Antibody variants against a DUF2087 protein

The surface this antibody covered took in the end of a helix, two strands with the loop between them, and parts of both chain ends. It belonged to a DUF2087 domain-containing protein from Bacillales, and it mixed charged side chains with tyrosine and methionine.

Target sequence: MTFIISDKEREQTLKNLFRKGPDGPLDVFPSKEKRKFIVAEHLANRFEIGKAYSEREVNEILKRAYPDYATIRRFFIDYGLMERSYDGRTYMKTERK

Starting antibody Fv: VH: QVQLQESGPGLVKPSETLSLTCTVSGFSISNFFWHWVRQAPGKGLEWLGVINGEGRTTYNTPFTSRLTISVDTSKNQFSLKLSSVTAADTAVYYCARGLLRAIDHWGQGTLVTVSS VL: EIVLTQSPDFQSVTPKEKVTITCRASQSVGFNLHWYQQKPDQSPKLLIKHANQLQSGIPSRFSGSGSGTDFTLTINSLEAEDAATYYCQQTRNIPGTFGQGTKLEIK

A model of the two together, with the target as the first chain:
């Protein structure tokens, strides 16, 4: 989690990986951990704070960005960008610092 | 403001069933996730299980054969039954609320002593 | 089951000092680590959620850091009211286990 990311580095990474614009699809999910976090953080912005999502609803939003949406869901959980209920049915966006 | 209040007998005989109720005020129990956590005297915290407003439960593995958590949305209450108790079940029992998994509100706790 | 080991078990500290409490998980929990404060004869209170997110109403002298397996709760400029036992909890895996606790006493 504790990455030091400049605004320039974030913008360049997103420009390189979202070639049809920041609201468009992701070509390939990056292999470098810092870039994974930048991408995951950006994709989490497609979700509203305070709103409960089912897994299906999360998948519908993410599949517009990348076919392997299950991998993105796992990164959301592991990076602390979303939390999932114990029964696996509810996702919510966490608060940022 | 959300308030949680545990109620039930403070003394239970060995081999009997420990039964507690948590009354929730200030918020609808139909939302959020409702936990039971206990703390043996002088010891740390032990998570027992959780229930949602639809009655879906998840239990800590050692308790799956003895523990039942239930919800009554019409009374805004959830409850715990722990069967076949021994002295090892003596503890302060807390009911608690979590948005999902992190627990953000705790009841005051109630001591249950298992003794003949 | 994920085991959380806190250090130290006990610490006697002077007001105004910086205090650091650590929590180590037996396997990665990502950011799914929370900190609670329990004063004598009181129920626990959430301080920090998701490793580093300060709970509303908690003084800013409390902060959390870390991810994966190693986590730290920091109290910057300790107050007398901070005398309590502190617990970490992971919620990545069932059961949501707690650390054994760290008791802070004020001199």
């Amino acid at each position: 989690m504790t990455f030091i990311i400049s605004d320039k580095e974030r913008e360049q990474t997103l420009k390189n990986l979202f070639r049809k614009g920041p609201d468009g699809p992701l070509d390939v999910f990056p292999s470098k951990e810092k870039r994974k976090f930048i991408v995951a953080e950006h994709l989490a912005n497609r979700f509203e704070i305070g709103k409960a999502y089912s897994e299906r609803e999360v998948n519908e939003i993410l599949k517009r960005a990348y076919p392997d949406y299950a991998t993105i869901r796992r990164f959301f959980i592991d990076y602390g960008l979303m939390e999932r209920s114990y029964d696996g049915r509810t996702y919510m966006k966490t608060e940022r610092k | 403001q959300v308030q949680l209040q545990e109620s039930g007998p403070g003394l239970v005989k060995p081999s009997e069933t420990l039964s507690l109720t948590c009354t929730v005020s200030g918020f609808s129990i139909s939302n959020f996730f409702w936990h039971w956590v206990r703390q043996a005297p002088g010891k740390g915290l032990e998570w027992l299980g959780v229930i949602n407003g639809e009655g879906r439960t998840t239990y800590n593995t050692p308790f799956t054969s003895r523990l039942t958590i239930s919800v009554d949305t019409s009374k805004n209450q959830f409850s715990l039954k722990l069967s076949s108790v021994t002295a090892a079940d003596t503890a302060v029992y807390y009911c608690a609320r979590g948005l999902l998994r992190a627990i953000d509100h705790w009841g005051q706790g109630t001591l249950v002593t298992v003794s003949s | 089951e994920i085991v959380l080991t806190q250090s130290p078990d006990f610490q006697s500290v002077t007001p105004k000092e910086k205090v650091t409490i650590t929590c180590r998980a037996s396997q990665s929990v990502g950011f799914n680590l929370h900190w609670y404060q329990q004063k004598p004869d009181q129920s626990p209170k959430l301080l920090i959620k998701h490793a580093n997110q300060l709970q509303s109403g908690i003084p800013s002298r409390f902060s959390g850091s870390g991810s994966g397996t190693d986590f730290t709760l920091t109290i910057n400029s300790l107050e007398a009211e901070d005398a309590a036992t502190y617990y970490c909890q992971q919620t990545r895996n069932i059961p949501g286990t707690f650390g054994q606790g760290t008791k802070l006493e004020i001199k």

All structures and binding effects here were computed, and none was tested by experiment. Residues are numbered sequentially along each chain, rather than by an antibody scheme. Each variant was built on the baseline, the best design up to that point, and its swaps were kept only if it did better.

The first variant combined heavy-chain Leu100→Phe with light-chain Thr91→Ile and Arg92→Asn, and predicted binding was far weaker. The leucine had nestled against target residues Glu83 to Ser85 and Thr90 to Met92, while the arginine had formed a salt bridge with target Asp78. The variant could not be placed reliably on the target, so its contacts and the responsible swap remained unknown.

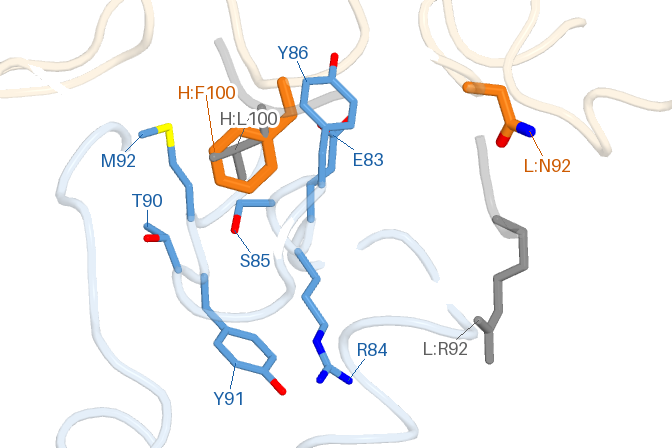
Heavy-chain Leu100→Phe and light-chain Arg92→Asn with target Glu83 to Tyr86 and Thr90 to Met92, showing old side chains in gray, new ones in orange and target residues in blue. Each close-up shows one of several predicted models, with close polar atoms joined by dashes; the discussion ignores those that don't recur across predictions.

Heavy-chain Ala102→Val made the modelled interaction stronger. This CDR-H3 position kept its backbone hydrogen bond to target Glu83, and valine now also rested against that glutamate. Its two extra methyl groups probably filled space that alanine had left open. This variant became the baseline.

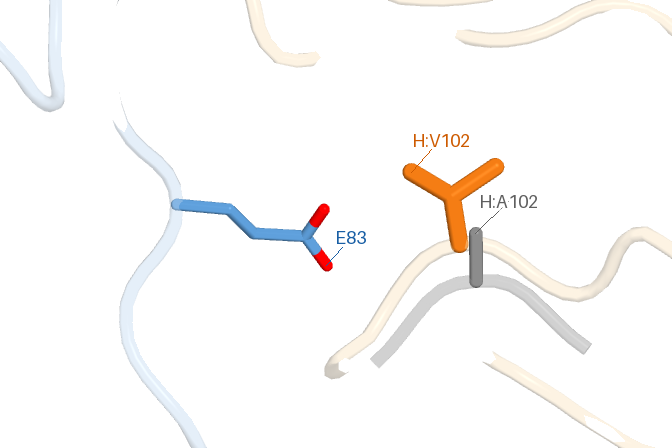
Heavy-chain Ala102→Val beside target Glu83.

With heavy-chain Arg101→Phe and light-chain Asn52→Gln and Thr91→Phe, predicted binding was greatly reduced. The arginine had hydrogen-bonded to the backbone of target Arg84 and Ser85, and the asparagine to target Arg96. A phenylalanine ring cannot supply arginine's bonds, which may have mattered, but no trustworthy complex emerged and the swaps could not be separated.

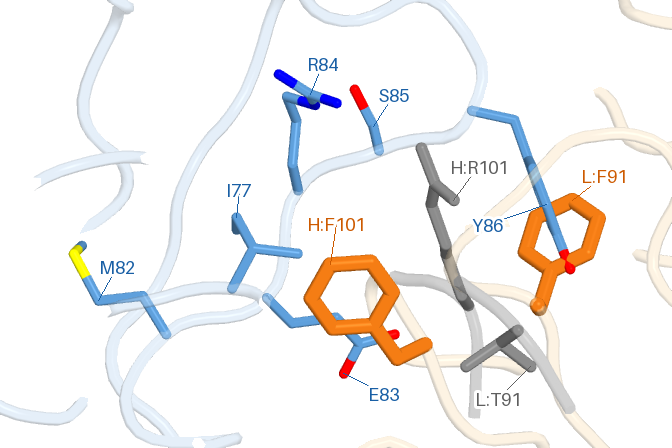
Heavy-chain Arg101→Phe and light-chain Thr91→Phe laid onto the baseline pose, with target Ile77 and Met82 to Tyr86.

The variant carrying light-chain Arg92→Tyr and Ile94→Leu outperformed the baseline in silico. The arginine had paired with target Asp78 but also sat near the positive charge of target Arg84. Tyrosine hydrogen-bonded to the same aspartate, plausibly without that repulsion, and leucine took over isoleucine's contact with target Tyr86. Elsewhere, heavy-chain Arg56 gained a hydrogen bond to target Thr90, while heavy-chain His35 and Val50 eased away from target Tyr86. Neither swap could be credited alone, and both entered the baseline.

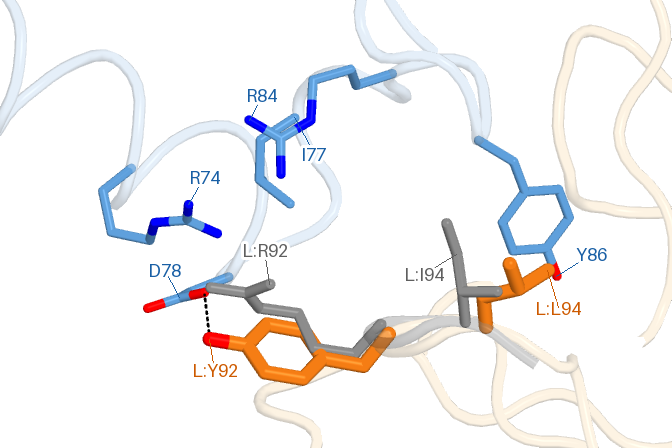
Light-chain Arg92→Tyr and Ile94→Leu with target Arg74, Ile77, Asp78, Arg84 and Tyr86.

Light-chain Asn93→Met left predicted binding much weaker. The asparagine, in CDR-L3, had only grazed target Tyr86, and methionine found no consistent partner. Heavy-chain Arg56 lost its bond to target Thr90 while light-chain Gln53 gained one to target Thr94, a trade that hardly explained so large a drop.

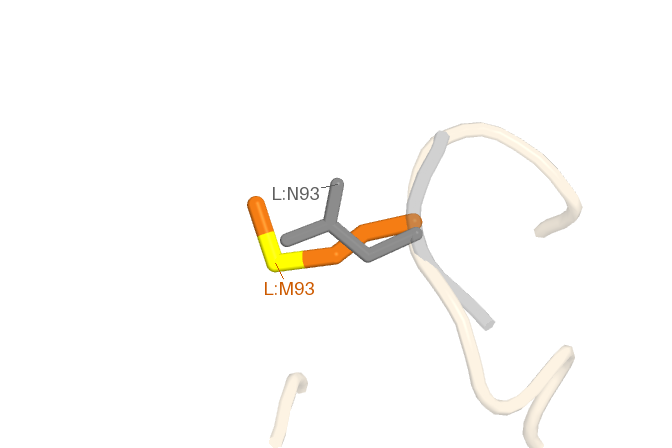
Light-chain Asn93→Met, with no target residue close enough to draw.

After light-chain His50→Lys and Gln53→His, the modelled interaction got much weaker. In CDR-L2, the original histidine had touched target Gly80, Glu83 and Thr94, whereas lysine reached only the threonine. The new histidine added a hydrogen bond to target Arg96, but heavy-chain Arg56 lost its salt bridge to target Asp87, and heavy-chain Val102 its packing against target Glu83. A flat ring may suit light-chain position 50 better than a flexible chain, though neither swap was tested alone.

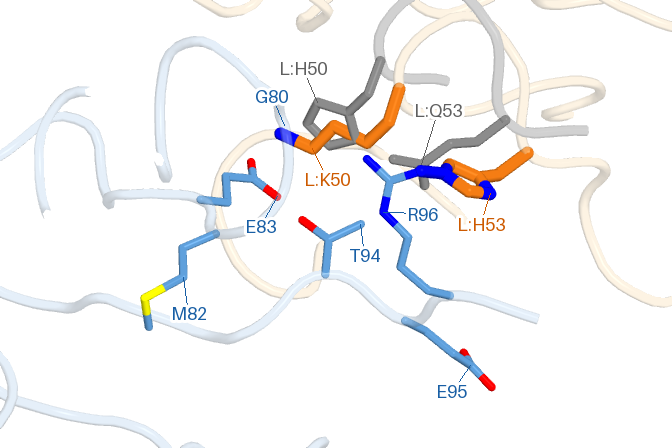
Light-chain His50→Lys and Gln53→His with target Gly80, Met82, Glu83 and Thr94 to Arg96.

Heavy-chain Val50→Thr paired with light-chain Gly96→Leu underperformed badly in silico. Both original residues had lain just within reach of target Tyr86. Replacing glycine with leucine could have crowded that ring, but the modelled complex was too uncertain to tell.

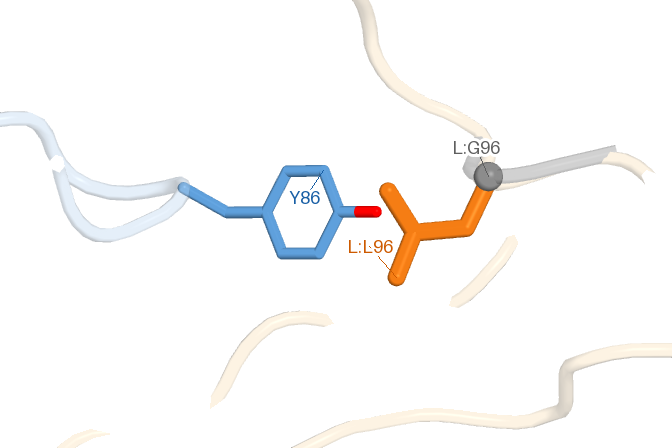
Light-chain Gly96→Leu laid onto the baseline pose beside target Tyr86.

Heavy-chain Arg56→Gly and Val102→Tyr together sharply reduced predicted binding. The CDR-H2 arginine had provided a salt bridge to target Asp87 and a hydrogen bond to target Thr90. Glycine removed that side chain, and tyrosine may have been too large for valine's place against target Glu83. No dependable placement was found to distinguish these possibilities.

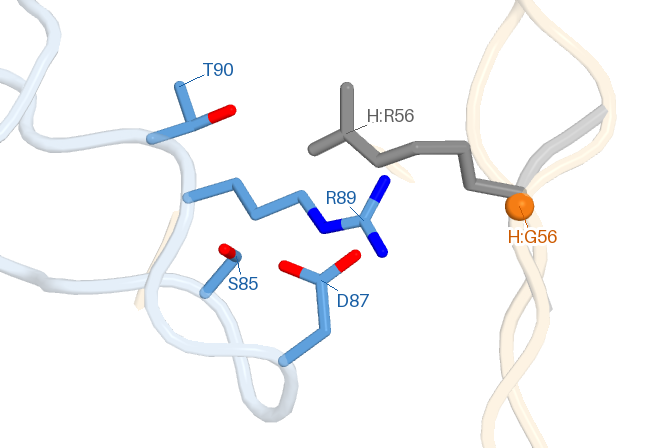
Heavy-chain Arg56→Gly laid onto the baseline pose, with target Ser85, Asp87, Arg89 and Thr90.

A variant with heavy-chain Arg101→Ile and light-chain Asn32→Leu and Gln53→Tyr had far weaker predicted binding. Isoleucine touched target Ser85 and Tyr86 but lacked arginine's hydrogen bonds. Leucine met target Glu83 in place of asparagine's bond to the backbone of target Ile77, and tyrosine lay against target Glu95 and Arg96. Backbone bonds from heavy-chain Val102 and light-chain Phe31 also disappeared. The new packing apparently could not replace the polar network.

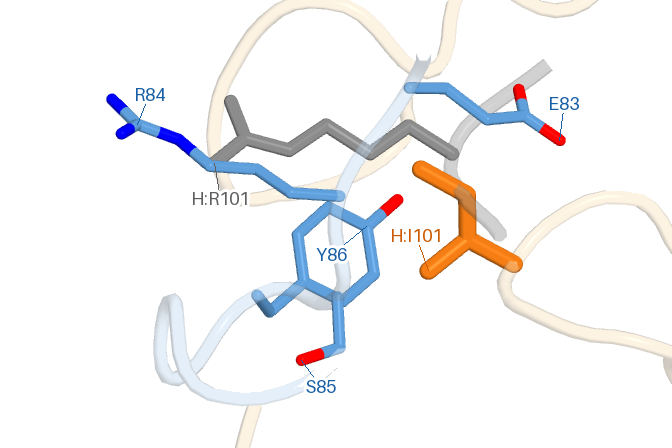
Heavy-chain Arg101→Ile with target Glu83, Arg84, Ser85 and Tyr86.

When heavy-chain Arg56→Gly and Leu100→Phe were joined by light-chain Leu94→Glu, the modelled interaction became far weaker. These swaps removed the partner of target Asp87, enlarged the residue spanning the target's strands, and put a charge where leucine had met target Tyr86. Any could have been costly, and the new binding geometry was unresolved.

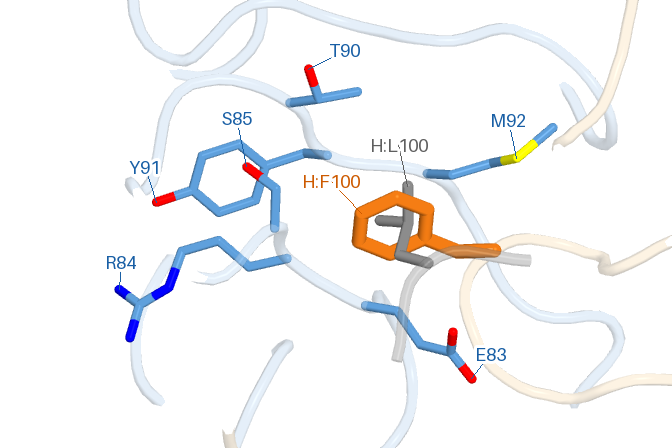
Heavy-chain Leu100→Phe with target Glu83 to Ser85 and Thr90 to Met92.

Heavy-chain Val102→Lys greatly reduced predicted binding. Lysine might seem a natural partner for target Glu83, yet no salt bridge formed. The backbone hydrogen bond survived, while valine's packing was lost, as was the bond from heavy-chain Arg56 to target Thr90. Alongside the alanine result, this suggested that a compact fit mattered more here than an opposite charge.

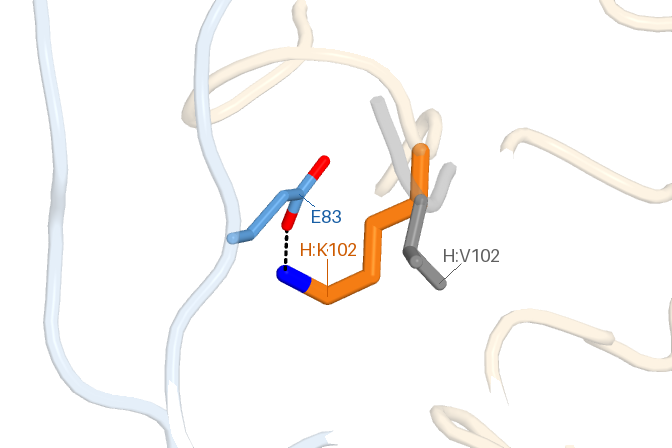
Heavy-chain Val102→Lys beside target Glu83.

With heavy-chain Leu99→Trp and light-chain Phe31→Leu, the design underperformed by a wide margin in silico. Tryptophan kept the contact with target Met92 but left target Glu83, reaching the target's Gly50 and Glu95 instead. The light-chain leucine retained the backbone bond to target Asp78 and the contact with target Tyr79, but no longer lay against the aspartate. Either loss of packing might have contributed.

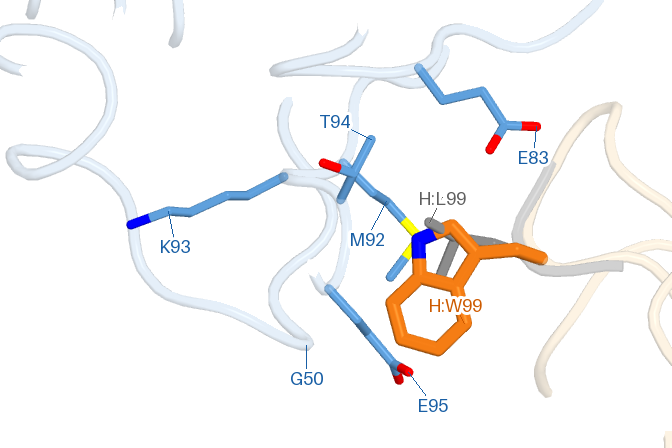
Heavy-chain Leu99→Trp with target Gly50, Glu83 and Met92 to Glu95.

Heavy-chain Thr58→Val made predicted binding much weaker. The CDR-H2 threonine had leaned on target Tyr86, and the variant yielded no reliable complex. Valine has nearly the same shape but lacks the hydroxyl, so that group may have mattered, although the contacts did not show why.

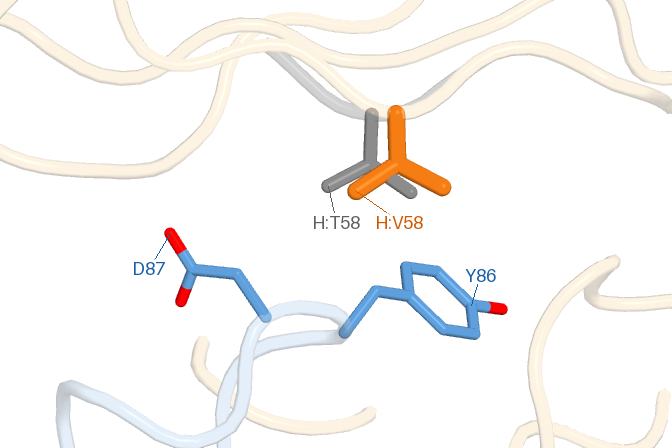
Heavy-chain Thr58→Val laid onto the baseline pose near target Tyr86 and Asp87.

Following light-chain Thr91→Ala, the modelled interaction was far weaker. Both side chains merely brushed target Tyr86. Heavy-chain Arg56 lost its bond to target Thr90, but new contacts appeared elsewhere, leaving the result largely unexplained. The threonine may have helped shape CDR-L3.

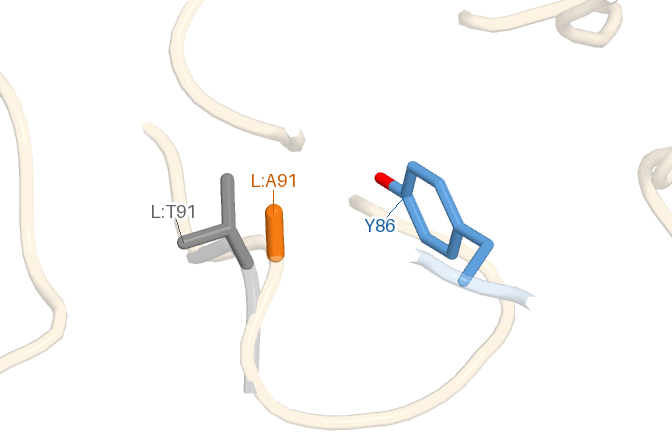
Light-chain Thr91→Ala near target Tyr86.

Heavy-chain Phe33→Arg underperformed severely in silico. The CDR-H1 ring had covered target Ser85 and Thr90. Arginine instead formed a salt bridge with target Glu95, with the antibody sitting differently on the target. That charge pair seemed a poor exchange for the ring's packing and the original arrangement.

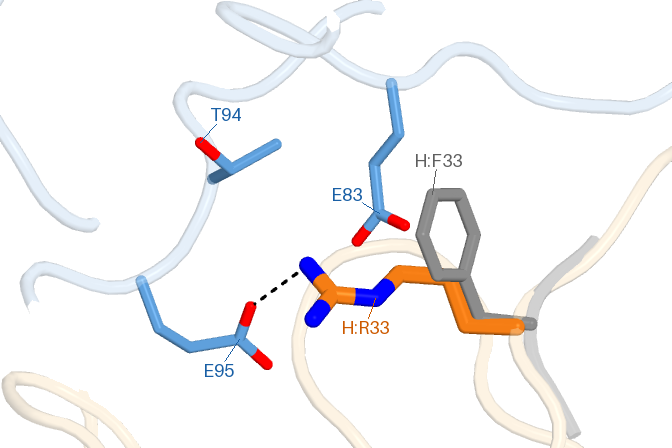
Heavy-chain Phe33→Arg, with the old binder laid onto the new pose near target Glu83, Thr94 and Glu95.

For heavy-chain Phe33→Tyr and Arg101→Phe with light-chain Tyr92→Ser, predicted binding was sharply reduced. The arginine that bonded to the target backbone was again removed, and serine may have been too short to reach target Asp78 as tyrosine had. With simultaneous swaps and no credible placement, the cause stayed open.

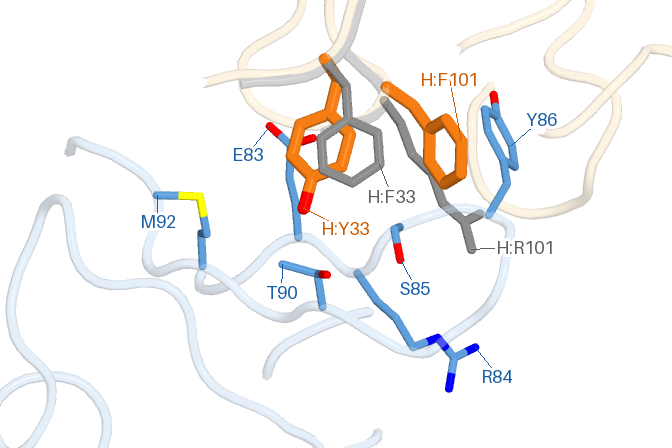
Heavy-chain Arg101→Phe and Phe33→Tyr laid onto the baseline pose, with target Glu83 to Tyr86, Thr90 and Met92.

Light-chain Gly30→Phe, Phe31→Met and Gln53→Leu together improved predicted binding. In CDR-L1, the new phenylalanine lay against target Asp78, which glycine had scarcely reached. Methionine preserved the backbone bond to that aspartate and the packing against it and target Tyr79, while leucine stayed against target Arg96. Light-chain Lys49 gained a bond to the backbone of target Glu95, though light-chain Tyr92 lost its bond to target Asp78 and light-chain His50 its contact with target Thr94. Fuller coverage of the helix end may have helped, but no swap was isolated. All three joined the baseline.

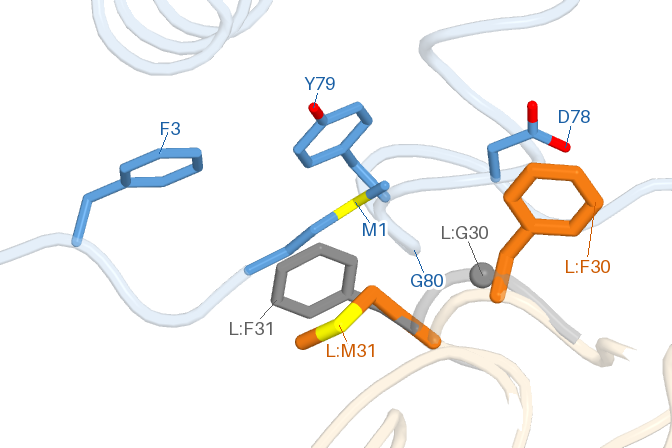
Light-chain Gly30→Phe and Phe31→Met with target Met1, Phe3 and Asp78 to Gly80.

Light-chain Thr91→Arg made the modelled interaction much weaker. Threonine had made only glancing contact with target Tyr86, and the variant's position on the target was uncertain. Since alanine had also fared poorly, this site probably needed something close to threonine in size and polarity.

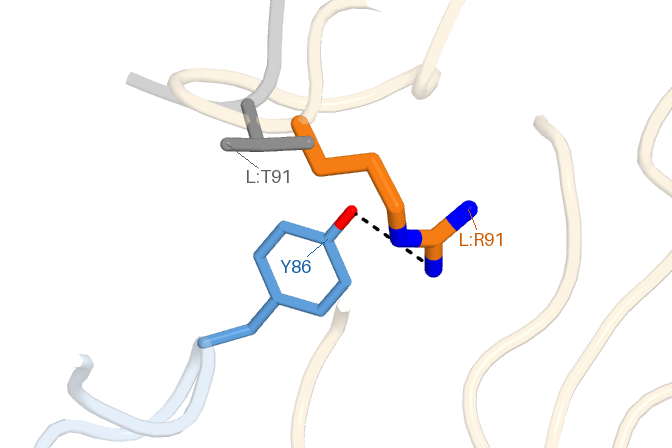
Light-chain Thr91→Arg near target Tyr86.

The best design overall carried heavy-chain Ala102→Val and light-chain Gly30→Phe, Phe31→Met, Gln53→Leu, Arg92→Tyr and Ile94→Leu. Its predicted binding was far stronger than that of the starting antibody, and its interface was modelled with confidence.

Final sequence: VH: QVQLQESGPGLVKPSETLSLTCTVSGFSISNFFWHWVRQAPGKGLEWLGVINGEGRTTYNTPFTSRLTISVDTSKNQFSLKLSSVTAADTAVYYCARGLLRVIDHWGQGTLVTVSS VL: EIVLTQSPDFQSVTPKEKVTITCRASQSVFMNLHWYQQKPDQSPKLLIKHANLLQSGIPSRFSGSGSGTDFTLTINSLEAEDAATYYCQQTYNLPGTFGQGTKLEIK

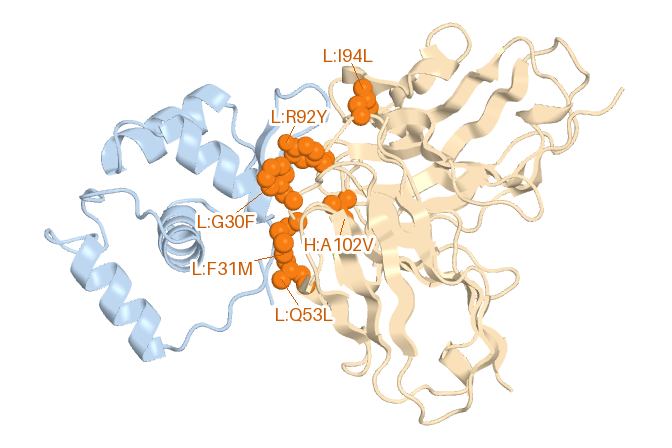
The whole final complex, with the target in pale blue, the binder in pale orange and side chains that differ from the start as orange spheres.

Along the target's strands, the predictions favored a CDR-H3 that combined close packing with hydrogen bonds. Heavy-chain Leu99 and Leu100 covered target Glu83 and Met92, heavy-chain Arg101 bonded to the target backbone, and compact heavy-chain Val102 fitted against the glutamate. Of these, only position 102 was tested alone. Around the target loop bearing Tyr86 and Asp87, the favored design kept an aromatic ring at heavy-chain 33, arginine at heavy-chain 56, threonine at heavy-chain 58 and a nonpolar side chain at light-chain 94. Near target Asp78 and Tyr79, grouped swaps pointed to sizeable nonpolar residues at light-chain 30 and 31 and tyrosine at light-chain 92.

The predictions disfavored trading packing for positive charge at heavy-chain 33 or 102, and replacing light-chain Thr91 or Asn93, however slight their contact with the target. Combinations that put bulky rings into CDR-H3 or removed heavy-chain Arg56 or Arg101 consistently weakened modelled binding.